The starting design is an antibody Fv directed at the FAD assembly factor SdhE from Alphaproteobacteria.

Target: MLNNLETRRKRLKFRAWRRGFREADLILGPFVDLHAQDFDAVQLDELEALLEFPDQDLYEWIVEKTVEPPEASGEILQQIRAFRDQVYMNLGEDHGG

Starting design: VH: EVQLVQSGAEVKKPGSSVKVSCKASGGSINSPIVNWVRQAPGQGLEWMGGIFIVYGTANYAQKFQGRVTITADESTSTAYMELSSLRSEDTAVYFCARLTFSGGGITLIWGQGTMVTVSS VL: QSVLTQPPSASGTPGLRVTISCSGSSSNSDSFSINWYQHLPGTAPKLLIHSNDKRASGVPDRFSGSKSGTSASLAISGLQSEDEADYYCAAILILSARSVFGGGTKLTVL

A model of the two together, with the target as the first chain:
């Protein structure tokens, strides 16, 4: 039985922050926190499917280092890339490291 | 609605240390980022450092490097800031602030502040 | 040098309009999402504006924000005596877990 929308959103928020890959966590976590509240079931399906891909592959698609396969392509990935631009500009500020 | 509740005011002698706590309650905060910011009398808001709770890694302002330690206990939803080798110029109100996205932007939820007075 | 620069003080007349500027010192500040805080003595900072020009919940319409390039501005119309406070522009650098604050502007209502 599928979880209700609120349970799915909570799980997505938890998963997005805990990819084990800092740069991916800091794009996906904030993105999901900002937007998943407003996603319908179809959008949640697409986001859930994206989060099932290996973290390195997903990160490379987000930063457009490699081209995503058709099953990862879509509106949600495009929205994540738009958000990436804001996060990436923050990377260009004081990094400490 | 999420609330950040900080530990009470402290009076300290020069050369000692202070540890301030910041506990989140009253809602869900998914962001694992906490900042510590202080304001000395007549001064502006000054960022001291921030922590990524999930990784336990902290980033510190250069001014405080070596004197400040920021830690967190995810199981109790509590962050801590410890400042050592206190001086009179460390007299300030210390705020914790947690990154939040719930208002549609990239913003902070603030604790109520903790007054730390350093005097001999 | 501060990354975000504000005038240290401003003054305005009740019922009129005042603006407070915030200038970024680096080209990266062109891309900042600027927040504005009101800070009253003895309280935590209160969010007025986020995302350059979006009012936070419960903030009156007379507060507005704008940003053009590296310059941001807070405007307060219909100025009231209770608007006397410190005002800070700010940005958050997510990947360094860091908040950047301007030096603050002390607003006096005359």
């Amino acid at each position: 039985m599928l979880n209700n929308l609120e349970t799915r959103r909570k799980r997505l928020k938890f998963r997005a922050w805990r990819r084990g890959f800092r740069e991916a966590d800091l794009i996906l976590g904030p993105f999901v926190d900002l937007h998943a509240q407003d996603f319908d079931a179809v959008q949640l399906d697409e986001l859930e499917a994206l989060l099932e891909f290996p973290d390195q592959d997903l990160y490379e698609w987000i930063v457009e280092k490699t081209v995503e396969p058709p099953e990862a392509s879509g509106e949600i990935l495009q929205q994540i890339r738009a958000f990436r631009d804001q996060v990436y500009m923050n990377l260009g500020e004081d990094h400490g490291g | 609605e999420v609330q950040l509740v900080q530990s009470g005011a402290e009076v300290k002698k020069p050369g000692s240390s202070v540890k301030v706590s910041c506990k989140a309650s009253g809602g869900s905060i998914n962001s694992p980022i906490v900042n510590w910011v202080r304001q000395a009398p007549g001064q502006g808001l000054e960022w001291m450092g921030g922590i990524f709770i999930v990784y336990g890694t902290a980033n510190y302002a250069q001014k405080f490097q070596g004197r400040v330690t920021i830690t967190a206990d995810e199981s109790t939803s509590t962050a801590y800031m410890e400042l050592s080798s206190l001086r009179s110029e460390d007299t300030a109100v210390y705020f914790c602030a947690r990154l939040t996205f719930s208002g549609g932007g990239i913003t902070l939820i603030w604790g109520q502040g903790t007054m730390v007075t350093v005097s001999s | 040098q501060s990354v975000l620069t504000q005038p240290p003080s401003a003054s305005g007349t009740p019922g009129l309009r005042v603006t407070i500027s915030c200038s970024g010192s680096s080209s990266n500040s062109d891309s900042f999402s600027i927040n504005w805080y009101q800070h009253l003595p003895g309280t935590a900072p209160k969010l007025l504006i986020h995302s350059n020009d979006k009012r936070a919940s419960g903030v009156p319409d007379r507060f507005s924000g704008s940003k053009s390039g590296t310059s941001a501005s807070l405007a307060i119309s219909g100025l009231q005596s209770e608007d006397e406070a410190d005002y800070y522009c700010a940005a958050i650098l997510i990947l360094s877990a860091r908040s950047v604050f301007g030096g603050g502007t002390k607003l006096t209502v005359l």

Binder residues carry H: or L: for the heavy or light chain, target residues have no prefix, and numbering is sequential along each chain. All structures and effects here are computed predictions, assessed at the interface rather than measured.

On the heavy side, H:P32 rests on W17, H:F52 on R22 and L26, and H:F101 across W17, P30, D33 and L34. H:Y55 lies against R22 and hydrogen-bonds to D25. On the light side, L:S31 meets M89, L:I94 covers L26 and P30, and L:L95 contacts L26 and V87 while its backbone hydrogen-bonds to R22. Each step mutates the baseline, the best design so far.

Step 1 combines L:F32->V, at a CDR-L1 position without steady contact, and L:S96->L, where the CDR-L3 serine grazes D94. Predicted affinity decreases sharply. No reliable pose emerges, so the cause is unclear.

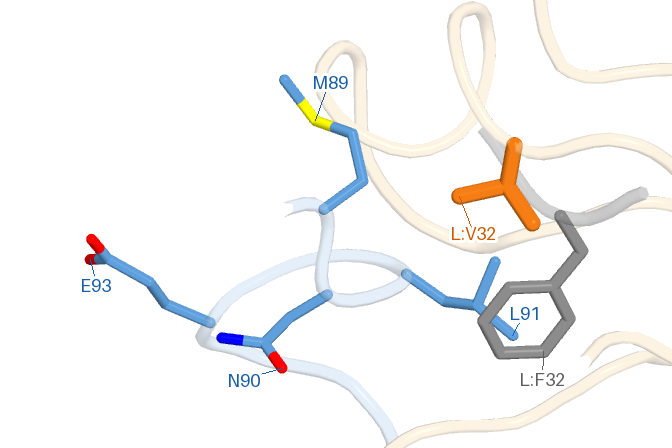
L:F32->V near M89, N90 and L91, with the old side chain gray, the new one orange and target residues blue. Dashes in these pictures mark polar contacts in a single prediction; only those that persist from model to model count as bonds in the text.

Step 2 makes H:V54->L in CDR-H2, where valine just reaches R18. The calculation favors it, and it becomes the baseline. Leucine brushes both W17 and R18, and L:F32 now rests on N90. The longer side chain may fit this edge better.

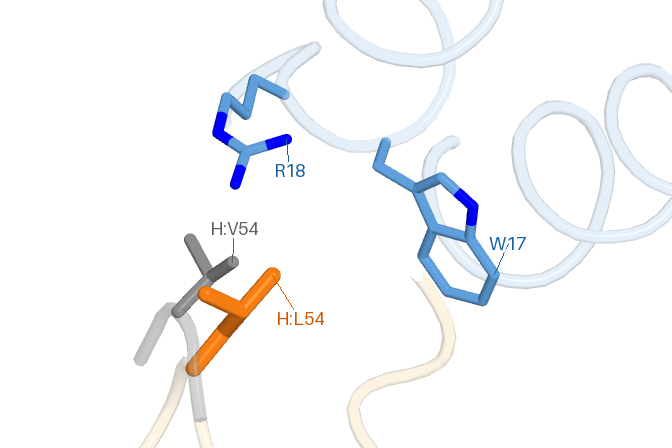
H:V54->L beside W17 and R18.

Step 3, H:N30->D, places a charge in CDR-H1, where asparagine skims K13, W17 and D33. Predicted affinity is essentially unchanged, and the baseline stays. Aspartate finds no steady partner, suggesting a peripheral position; the light chain gains P30 contact and loses its packing on N90.

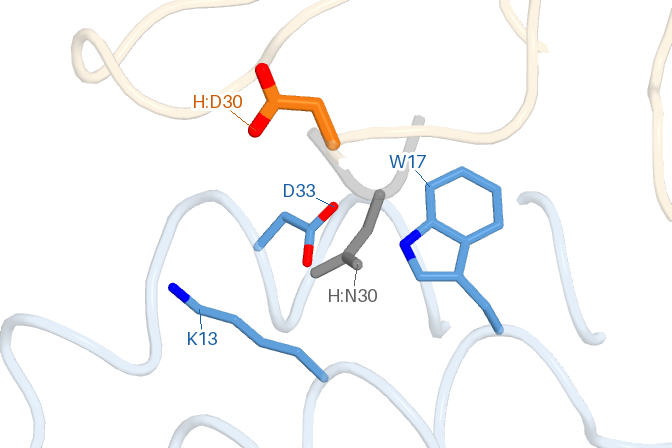
H:N30->D with K13, W17 and D33.

Step 4 pairs H:P32->Y, replacing the proline on W17, with L:N28->I, whose CDR-L1 asparagine grazes D94. The variant is expected to be a weaker binder. Tyrosine keeps W17 and hydrogen-bonds to D33, and isoleucine reaches M89, but the pose shifts and other light-chain contacts with M89, N90 and R22 go. The bulky ring may force that rearrangement.

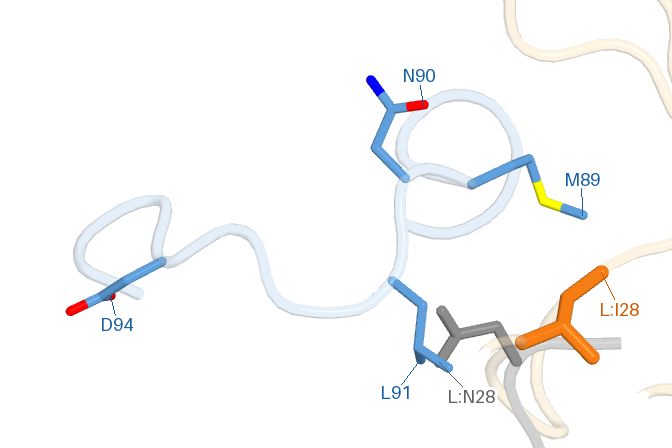
L:N28->I near M89, N90 and D94.

Step 5 brings H:S31->N, H:F52->Q, H:G105->M and H:I106->F. The phenylalanine lies on R22 and L26; the serine brushes W17 and D33, and the CDR-H3 pair skims L34. The set is strongly disfavored by the calculation and yields no dependable pose. Losing the aromatic face or crowding L34 could each be responsible.

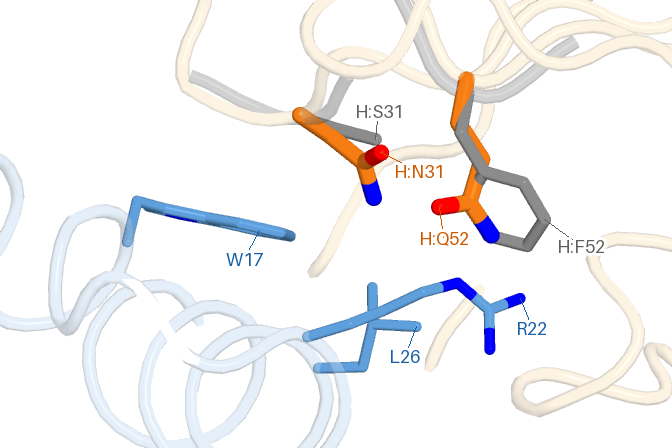
H:F52->Q and H:S31->N with W17, R22 and L26.

Step 6 introduces H:P32->D, L:S26->E, L:N28->Q and L:L95->R. The proline sits on W17 and the leucine on L26, V87 and Y88, while the others graze D94. Predicted affinity decreases greatly, and the binder cannot be placed with confidence. Putting charges against these largely nonpolar patches is probably costly.

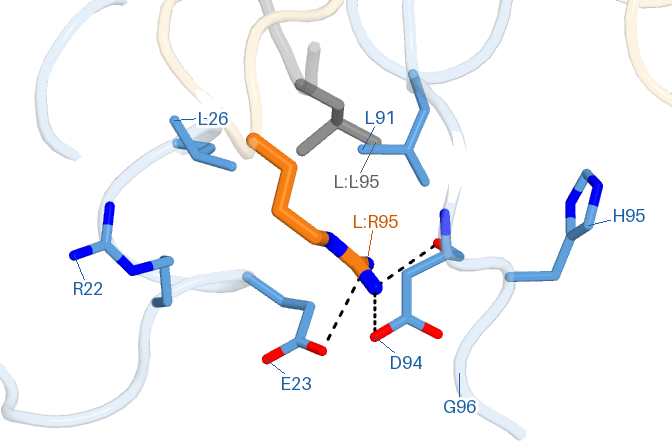
L:L95->R near R22, E23 and L26.

Step 7 joins H:I106->V, shortening a side chain that just reaches L34 and F83, with L:R98->F, which replaces an arginine lacking steady contact. This is predicted to impair binding. Valine falls out of contact, phenylalanine only grazes D94, and light-chain contacts with N90 and R22 disappear. Lost reach toward L34 may contribute.

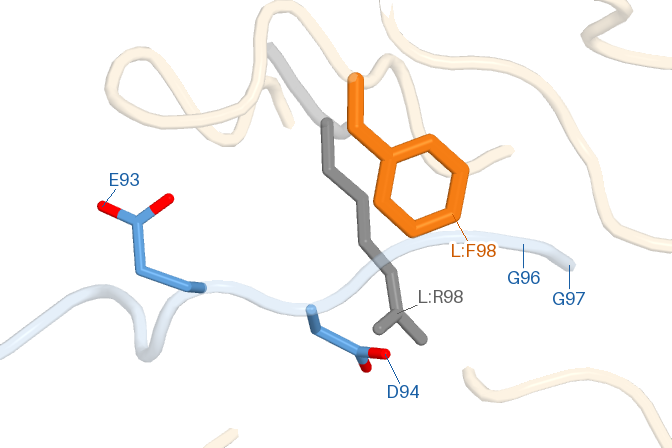
L:R98->F near E93 and D94.

Step 8 applies H:P32->V on W17, H:G105->V near L34, L:I94->Y on L26, and L:L95->F on L26, V87 and Y88. A much weaker binder is expected, with no trustworthy pose. The CDR-L3 rings may be too large for this surface, though no mutation is isolated.

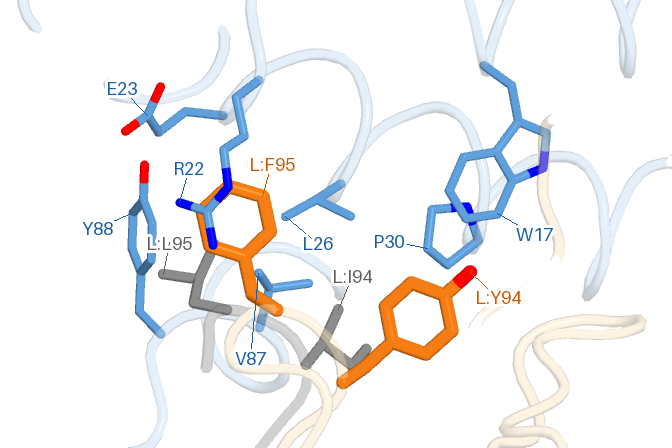
L:L95->F and L:I94->Y with L26, P30, V87 and Y88.

Step 9 uses H:N30->L and H:S31->A to replace polar residues that lightly touch W17 and D33. The calculation strongly disfavors the pair and settles on no reliable pose. This edge may prefer polar groups, but such faint contacts explain little.

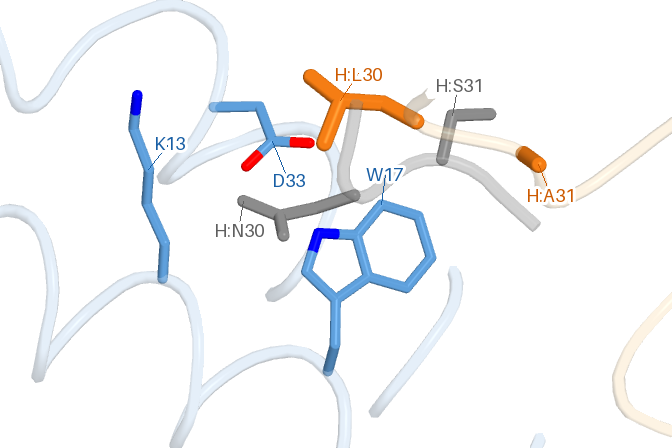
H:N30->L and H:S31->A beside K13, W17 and D33.

Step 10 couples H:L54->F, at the fringe of W17 and R18, with L:L95->V, where leucine covers L26, V87 and Y88. Predicted affinity decreases. Phenylalanine presses more closely on W17 and R18, but valine retains only V87 and the backbone bond to R22, and L:I94 also leaves L26. Uncovering that hydrophobic patch plausibly outweighs any gain.

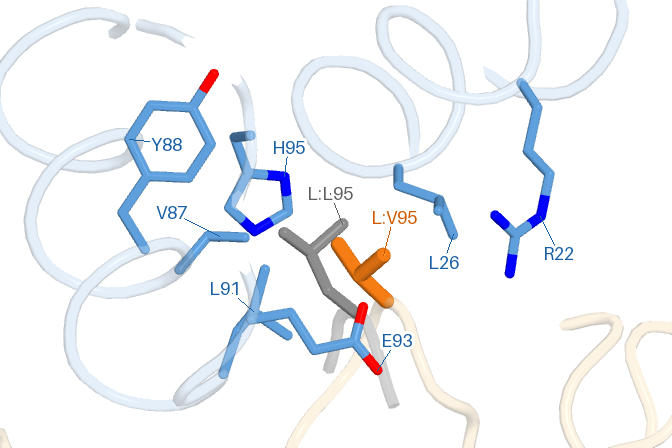
L:L95->V with R22, L26, V87 and Y88.

Step 11 makes the reversion H:L54->V beside W17 and R18, along with L:F32->L, replacing the ring on N90. The result is expected to be a weaker binder. Valine has no steady contact, the new leucine meets M89, and L:L93 leaves N90. Given step 2, the reversion probably explains at least part of this.

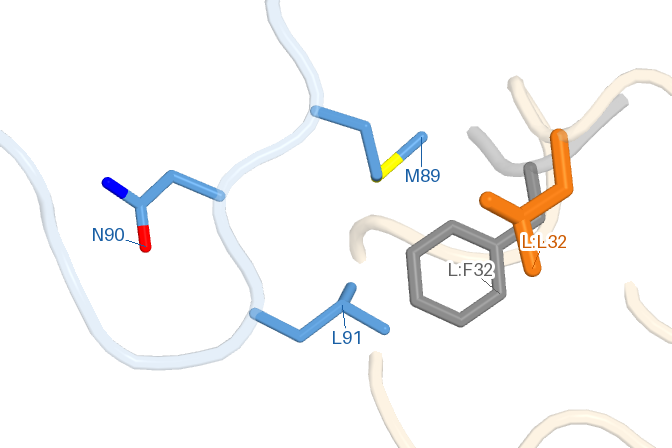
L:F32->L near M89, N90 and L91.

Step 12, H:L54->I, swaps the leucine brushing W17 and R18 for its isomer. This is predicted to impair binding severely. Isoleucine lies against R18 but misses W17, and L:F32 loses N90. Branching next to the backbone, shared with valine, may fit poorly here, although the contacts do not explain so large an effect.

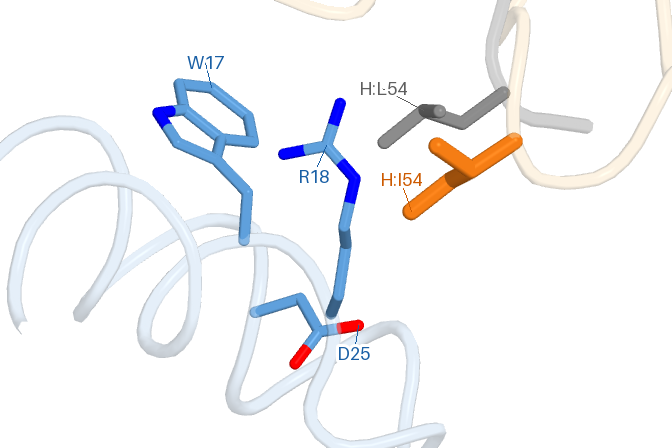
H:L54->I with W17, R18 and D25.

Step 13 combines H:S31->A, H:Y55->F, L:N28->F and L:V100->I. The tyrosine lies on R22 and hydrogen-bonds to D25; the others have faint or no steady contacts. The calculation disfavors the combination. H:F55 contacts R22, D25 and L26, the other new residues find no steady partner, and the pose shifts, taking H:F101 off W17. Losing the hydroxyl that bonds to D25 is a likely cost.

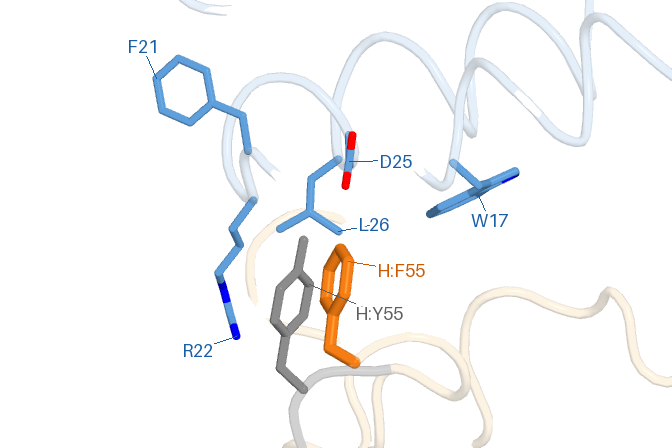
H:Y55->F beside R22, D25 and L26.

Step 14 tries H:P32->I on W17 together with L:N28->I at the edge of D94. Predicted affinity decreases. H:I32 keeps W17 and L:I28 grazes N90, but the pose shifts, moving L:S31 to D85 and L:F32 to V87 and Y88. Proline's rigidity may help hold CDR-H1 in place.

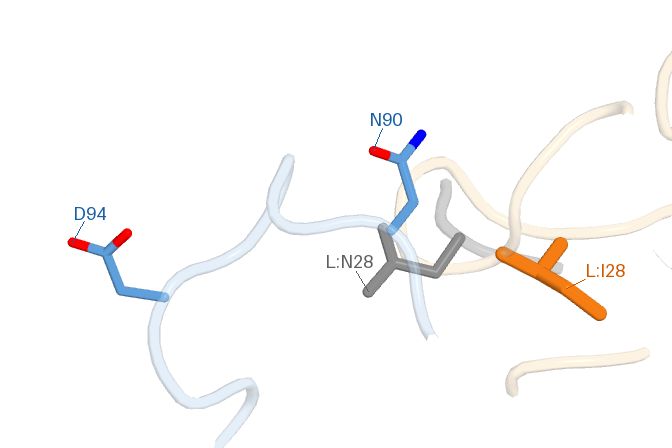
L:N28->I near N90 and D94.

Step 15 makes H:I106->N, L:N28->H, L:S33->F and L:V100->I. The old isoleucine skims L34 and F83, the old asparagine grazes D94, and the rest lack steady contact. A far weaker binder is expected, and its pose is uncertain. A polar amide beside L34 and F83 is one possible cause.

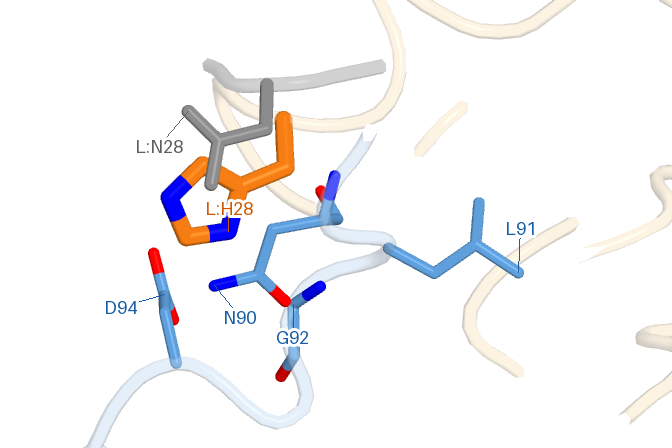
L:N28->H with N90, L91 and D94.

Step 16 changes only the isoleucine by L34 and F83, through H:I106->K. Predicted affinity decreases steeply, leaving no credible pose. Lysine would presumably have to shed water beside these hydrophobic residues with nothing to balance its charge.

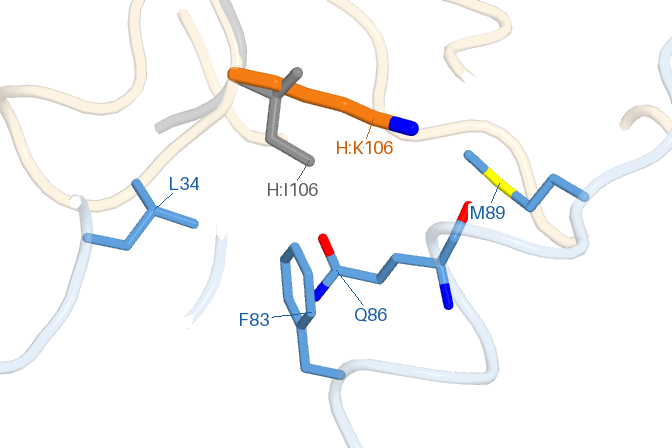
H:I106->K beside L34 and F83.

Step 17 alters CDR-L3 with L:L93->A, trimming a leucine on N90, and L:A97->L, enlarging a residue without steady contact. The pair is predicted to improve binding and joins the baseline. L:A93 meets M89 and L:L97 reaches L26. In CDR-L1, L:S26 and L:S27 now hydrogen-bond to N90 and L:N28 to the Y88 backbone, while earlier packing by L:S31 and L:F32 and the L:L95 bond to R22 go. Moving the bulk may both cover L26 and let the loops resettle.

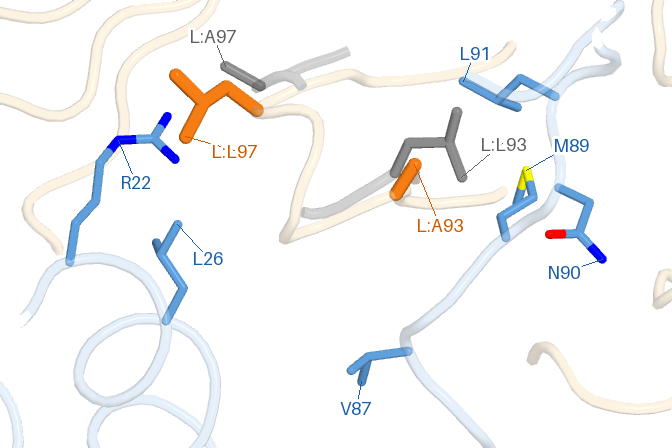
L:L93->A and L:A97->L with L26, M89 and N90.

Step 18 introduces H:S31->T, L:N28->I, L:S31->R and L:S96->Q. The asparagine contacts M89 and N90 and bonds to the Y88 and N90 backbones. H:S31 has no steady partner, L:S31 skims D85 and Q86, and L:S96 grazes L91. Predicted affinity increases, and all four are kept. H:T31 rests on W17 and L:I28 on M89. L:R31 lies along A82 and forms a salt bridge with D85, while L:Q96 contacts Y88 and M89 and bonds to the M89 backbone. Together these gains probably repay the lost hydrogen bonds.

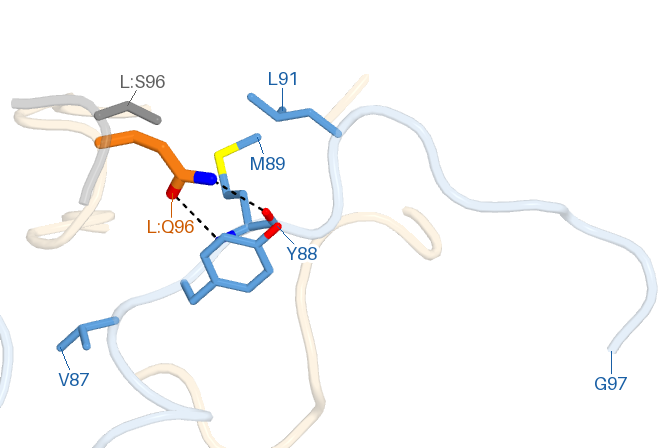
L:S96->Q near Y88, M89 and L91.

This design is the best overall and is expected to be a much stronger binder than the start. It carries H:S31->T, H:V54->L, L:N28->I, L:S31->R, L:L93->A, L:S96->Q and L:A97->L.

Final design: VH: EVQLVQSGAEVKKPGSSVKVSCKASGGSINTPIVNWVRQAPGQGLEWMGGIFILYGTANYAQKFQGRVTITADESTSTAYMELSSLRSEDTAVYFCARLTFSGGGITLIWGQGTMVTVSS VL: QSVLTQPPSASGTPGLRVTISCSGSSSISDRFSINWYQHLPGTAPKLLIHSNDKRASGVPDRFSGSKSGTSASLAISGLQSEDEADYYCAAIAILQLRSVFGGGTKLTVL

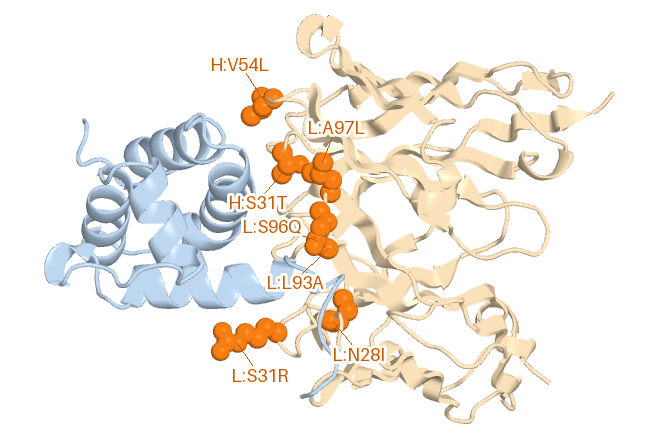
The final complex, with the target pale blue, the binder pale orange and side chains that differ from the start as orange spheres.

The predictions favor a hydrophobic center with well-placed polar partners around it. W17 is covered by H:T31, H:P32, H:L54 and the rings of H:F52 and H:F101. Aliphatic side chains at L:I94, L:L95 and L:L97 suit the surface formed by L26, P30, V87 and Y88, and H:I106 suits L34 and F83. Around these, the favored design offers the H:Y55 hydroxyl to D25 and the L:R31 charge to D85, and surrounds M89 with L:I28, L:F32, a small L:A93 and a hydrogen-bonding L:Q96.

The clearest predicted liabilities, from single mutations, are valine or isoleucine in place of H:L54 and lysine in place of H:I106. Every variant replacing H:P32, H:F52, H:Y55, L:F32 or L:L95 is also disfavored, but always alongside other mutations, so the advice to keep those residues is more tentative.